Substitutions in a minibinder against a DUF6883 protein

The target is a DUF6883 domain-containing protein from Chloroflexota.

Target sequence: MRIIGEVVIPPDKLSRYLLVWRPKSDKSQFLAQAGFTTQNTTDLDRALRRLVIENDAIPDRRDEYGQFVQIEGLLTGPSATLHVVIVWIRPANDARFRFVTLKPAR

Starting binder, 71 residues: DEEEELLYFIDLVQEADDFAEDMGIYMSQTDIEYAASNLLKIYEKERLSRPRIVRLMRRYIKRNYGQYLIQ

Predicted complex (target, then binder):
């Protein structure tokens, strides 16, 4: 399926989770390969939204919290492109898909 | 209430995904999501703190999926 409309990406997921170095399960060094840093958080937001527009969403598990989908695609940054999988959920009481997490594609 | 519980669930799914990746334990995305949902159902009425539920999630994953460690 294709996600139509705006998705929800909480700014704290970008500025405090994805782009901040962590001793375990760090996303920031992976994202930095494409030029994403805390200095250009809006570039990451825009790239995520573009990826949603350009790729199909594959439905996954559905439960009382909502419908999970995965989007595999290319995340294009200022200096490189990364192959990623992004997990989203459409809550049972909201039409908008909400960002859950991001990881490198295998 | 409902929104707060949803955000709590989303954070738990994120933590489970990150933990499986960090430990090199193979779990499909469906497995990760099921583990988070199942754990919340088990402890729903206890209203555990986020650090506590995350620790229980990590132990659950190691116990039930640890045999799928990626080489």

All structures and effects described here are computed predictions, not measurements.

1. Is I10F favourable or unfavourable for binding? Prediction: unfavourable. In the binder's first helix, Ile10 rests against the target's Ile89, Arg98 and Val100. Phenylalanine reaches Pro91 but gives up Val100, and binder Leu6 loses its own contact with Pro91. The ring probably fits this nonpolar patch less well.

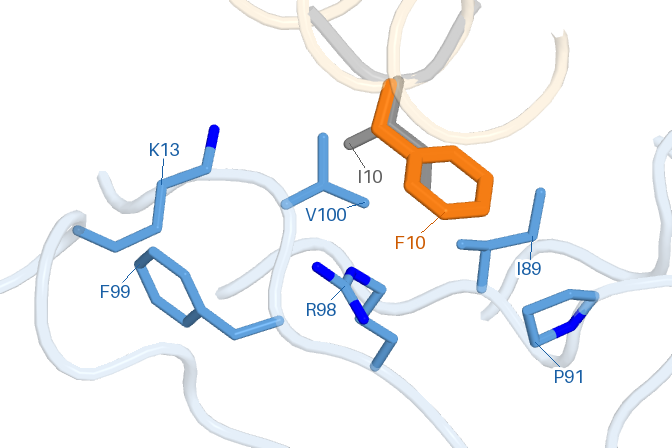
I10F near target Ile89, Pro91, Arg98 and Val100, with the old side chain gray, the new one orange and target residues blue. Here and below, any dashes link polar atoms that lie close in one sampled model; some don't hold up in repeat predictions, and the text doesn't count them.

2. Do D17Q and D18M together give better affinity than the working design has? Prediction: no, poorer affinity. These first-helix aspartates form salt bridges, Asp17 with target Lys103 and Asp18 with target Arg22 and Lys27. The uncharged replacements lose those bridges and Asp18's hydrogen bond to target Tyr17. Lost charge pairing is the likely cause, though the two effects cannot be separated.

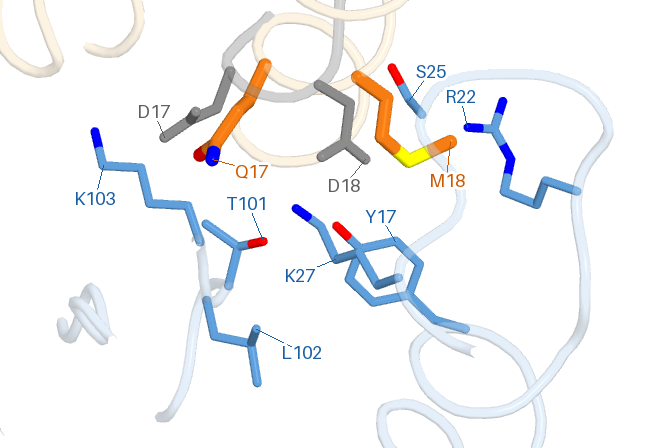
D17Q and D18M with target Tyr17, Arg22, Lys27, Thr101 and Lys103.

3. Does the Q14R mutant bind more tightly than the working design? Prediction: no, far less tightly. Gln14, in the binder's first helix, hydrogen-bonds to target Lys13 and lies against target Tyr17. The mutant has no reliable docking arrangement, perhaps because a long, positive side chain suits a site beside lysine poorly.

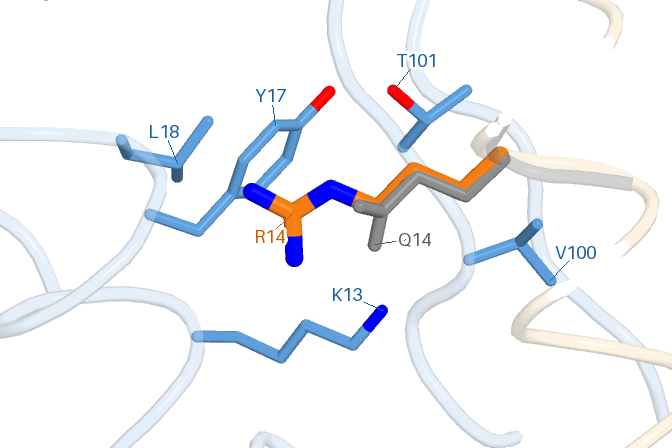
Q14R, overlaid on the earlier pose, near target Lys13 and Tyr17.

4. Does Q14G help or hinder binding? Prediction: it hinders binding greatly. Again the binder cannot be placed with confidence. Glycine offers no side chain to target Lys13 or Tyr17 and tends to loosen helices. Taken with Q14R, this suggests that glutamine's size and neutral amide both matter.

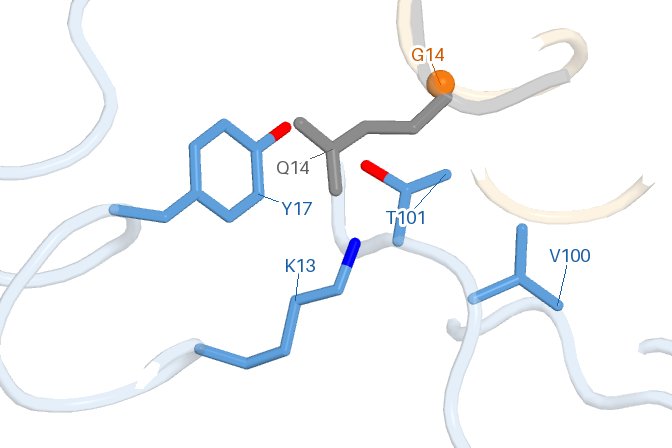
Q14G, overlaid on the earlier pose, near target Lys13 and Tyr17.

5. Do D22E and N64E improve on the working design's affinity? Prediction: no, affinity is much poorer. The binder's first-helix Asp22 touches target Lys24, while its third-helix Asn64 has no lasting target contact. No dependable complex emerges, and these sparse contacts do not explain why.

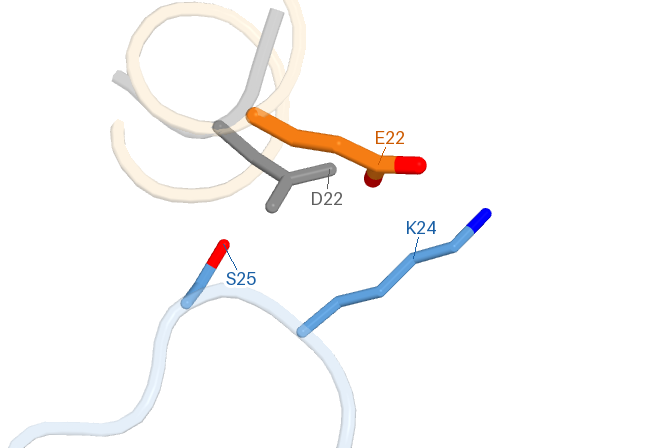
D22E, overlaid on the earlier pose, beside target Lys24 and Ser25.

6. Does the mutant with E15D and F19E bind more tightly? Prediction: no, far less tightly. In the binder's first helix, Glu15 only grazes target Arg22, and Phe19 only grazes target Ser25. The mutant's placement is uncertain. Exchanging an aromatic ring for a charge might disturb the binder's own core, but neither substitution is tested alone.

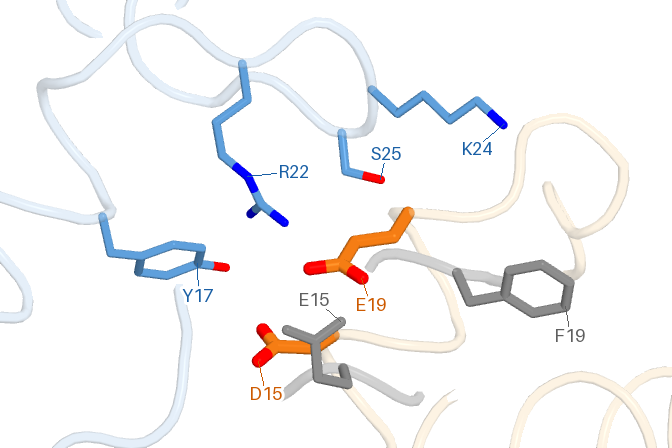
E15D and F19E, overlaid on the earlier pose, near target Arg22, Lys24 and Ser25.

7. Is F9L favourable or unfavourable for binding? Prediction: neither; it looks neutral. Phe9, in the binder's first helix, nestles against target Tyr65 and Phe68, and leucine keeps both contacts. A moderately sized hydrophobic side chain appears sufficient. The working design retains phenylalanine.

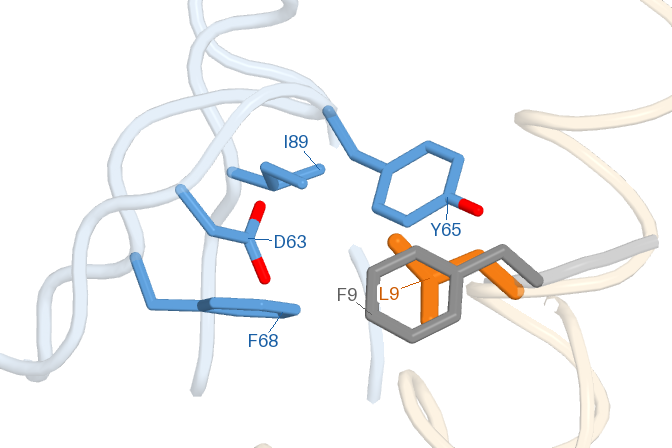
F9L beside target Tyr65 and Phe68.

8. Does F9W give better affinity than the working design has? Prediction: no, much poorer affinity. The complex becomes too uncertain to assign contacts. Since phenylalanine and leucine both fit against target Tyr65 and Phe68, tryptophan's double ring is probably too bulky.

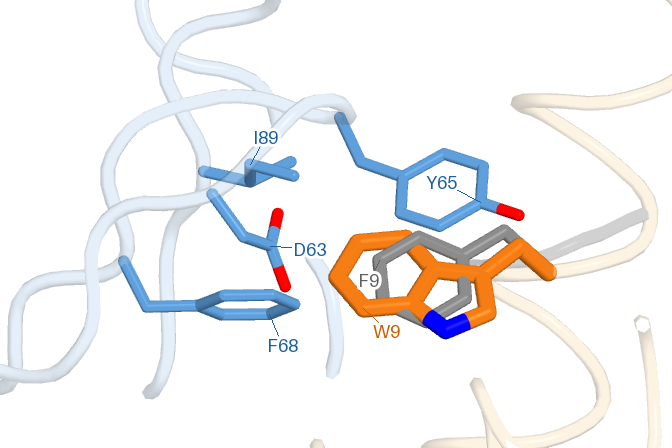
F9W with target Asp63, Tyr65, Phe68 and Ile89.

9. Does the D18E mutant hold the target more tightly? Prediction: no, less tightly. Glutamate preserves the binder's links to target Tyr17, Arg22 and Ser25 but loses the salt bridge to Lys27. Both replacements tried at position 18 lack this bridge, suggesting that aspartate has the right length as well as charge to engage both basic residues.

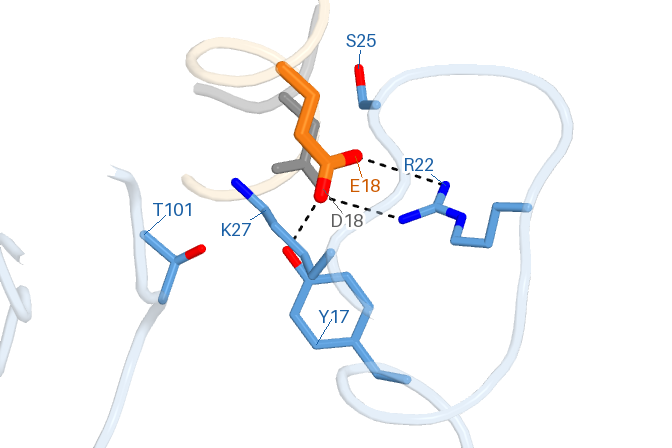
D18E among target Tyr17, Arg22, Ser25 and Lys27.

10. Do E15D and L40I help or hinder binding? Prediction: neither; the pair looks neutral. Binder position 15 loses its faint contact with target Arg22, and position 40, in the second helix, goes from resting on target Tyr65 to brushing it. Both contacts seem dispensable, and neither substitution is kept. Tolerance of E15D here points toward F19E as the trouble in mutant 6.

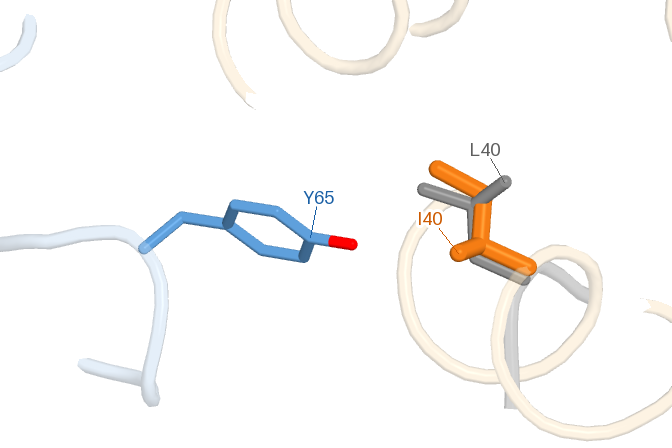
L40I beside target Tyr65.

11. Does E33T improve on the working design's affinity? Prediction: yes, better affinity. Glu33, in the binder's second helix, touches target Arg61 and Phe68 but holds a negative charge close to target Asp60. Small, neutral threonine keeps the Phe68 contact, while binder Gln29 and Thr30 gain contacts with Asp60. Relief of repulsion probably lets this helix settle better. E33T joins the working design.

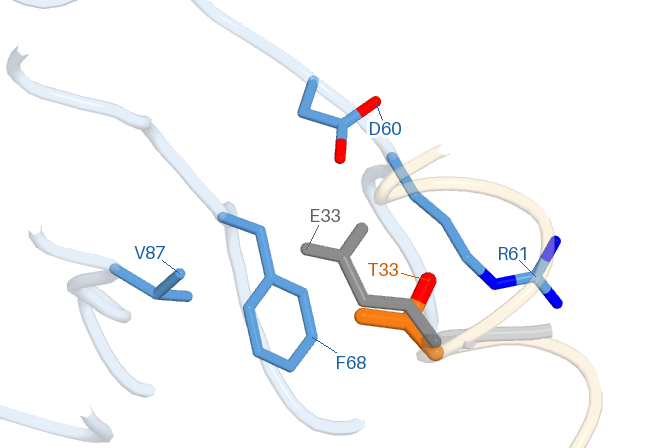
E33T near target Asp60, Arg61 and Phe68.

12. Does the D11R mutant bind more tightly than the new working design? Prediction: no, far less tightly. Asp11, in the binder's first helix, forms a salt bridge with target Lys13. With arginine, no convincing bound structure is found, plausibly because an attraction becomes a repulsion.

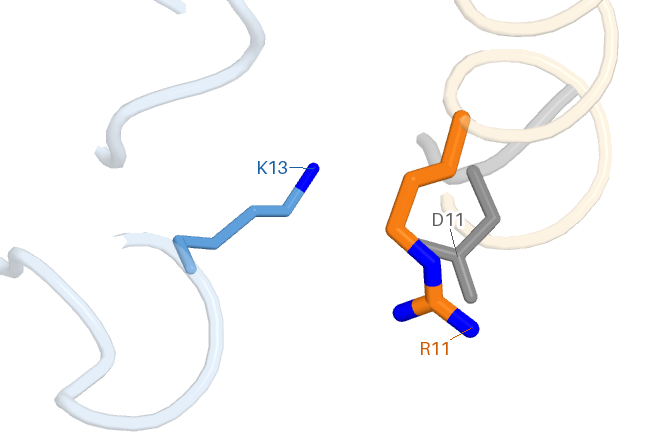
D11R, overlaid on the earlier pose, beside target Lys13.

13. Are T30S and V54I together favourable or unfavourable for binding? Prediction: neither; they look neutral. At binder position 30, in the second helix, serine keeps one of threonine's two hydrogen bonds to target Asp60, the one involving backbone. Third-helix position 54 stays clear of the target. Binder Asp11 also loses its bridge to target Lys13, so D11R's penalty probably reflects more than that bridge alone. Neither substitution is kept.

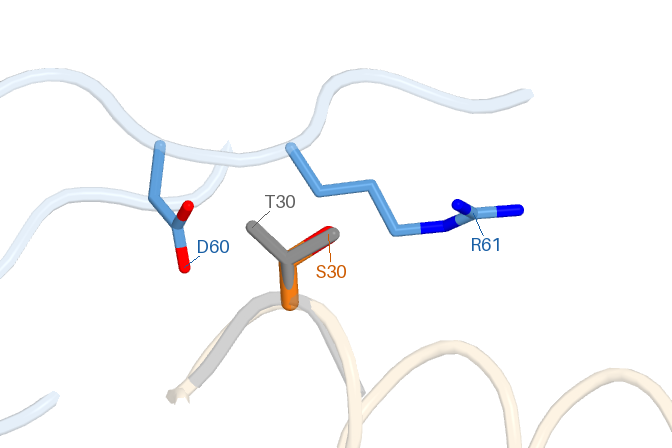
T30S beside target Asp60 and Arg61.

14. Do D1S and D17E give better affinity than the working design has? Prediction: yes, better affinity. The binder's first residue has no persistent target contact either way. Glu17 retains aspartate's salt bridge to target Lys103 and its contact with Thr101. Elsewhere, binder Glu15 gains a bridge to target Arg22, and Gln29 and Thr30 reach target Phe68 and Arg61, respectively. The longer acid may permit a better fit, but the credit cannot be divided. Both substitutions are carried forward.

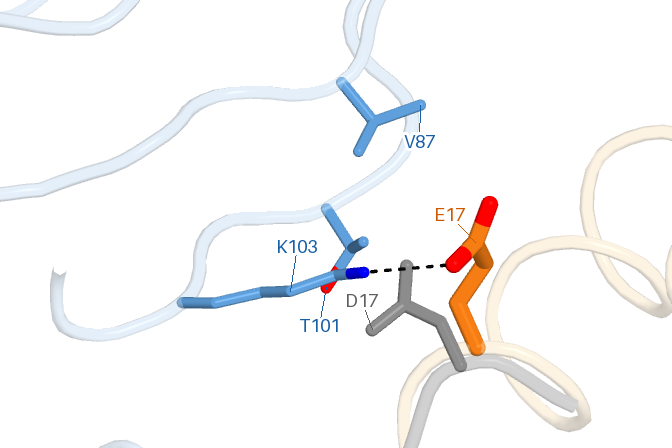
D17E with target Val87, Thr101 and Lys103.

15. Does the E5Q mutant bind more tightly than this working design? Prediction: no, less tightly. Glu5, early in the binder's first helix, no longer has its original hold on target Tyr65, and glutamine makes no stable contact either. The contacts leave this result unexplained.

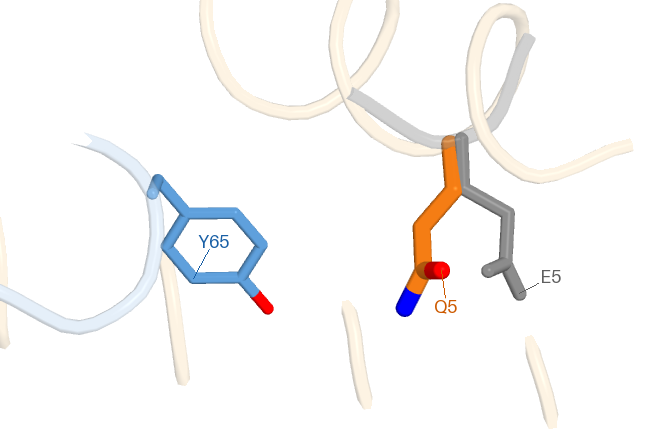
E5Q near target Tyr65.

16. Do A36G and K41R help or hinder binding? Prediction: they hinder it greatly. Neither second-helix position contacts the target consistently, before or after. Yet binder Glu15, Asp18 and Glu21 lose links to target Arg22, Thr101 and Lys103, respectively, while Glu5 regains Tyr65. Glycine may loosen the helix and shift the binder, although K41R could also contribute.

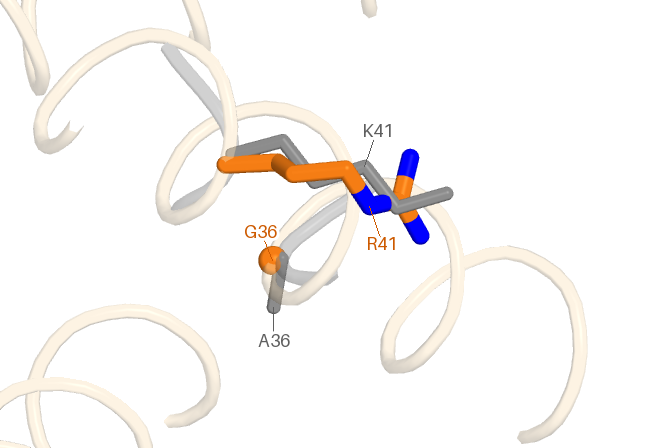
A36G and K41R, with the earlier binder overlaid on the new pose and no target residue close enough to draw.

The best design overall is mutant 14, carrying D1S, D17E and E33T. It is predicted to bind far better than the starting binder, with a confidently modelled interface.

Final sequence: SEEEELLYFIDLVQEAEDFAEDMGIYMSQTDITYAASNLLKIYEKERLSRPRIVRLMRRYIKRNYGQYLIQ

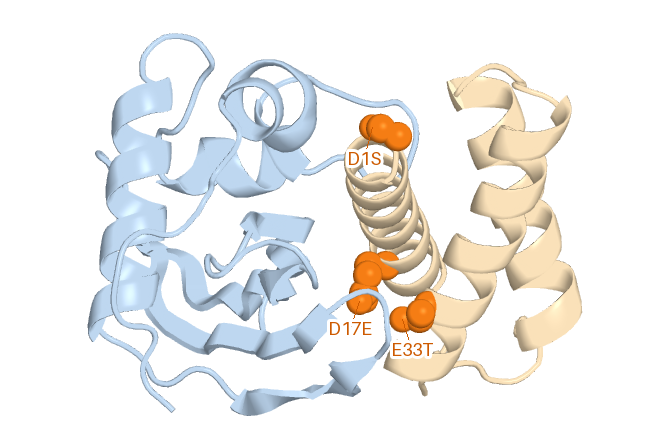
The final complex, with the target pale blue, the binder pale orange and side chains that differ from the start as orange spheres.

What does this target want from a binder? The predictions favor a first helix that pairs a hydrophobic stretch with an acidic one. Binder Leu6, Phe9, Ile10 and Val13 cover target Tyr65, Phe68, Ile89, Pro91 and Val100. Position 9 accepts phenylalanine or leucine, and position 10 prefers isoleucine to phenylalanine. Further along, they favor Asp11 and Gln14 facing target Lys13, an acid at 17 for target Lys103, and aspartate at 18 for target Arg22 and Lys27. In the second helix, small, neutral polar residues at 30 and 33 suit the surface around target Asp60 and Arg61.

The predictions argue against tryptophan at 9, arginine at 11 or 14, glycine at 14, and glutamate at 18 or 33. They also favor keeping Glu5 and, more tentatively because they change only in pairs, Phe19, Asp22, Ala36, Lys41 and Asn64, even though these binder residues make little or no contact with the target.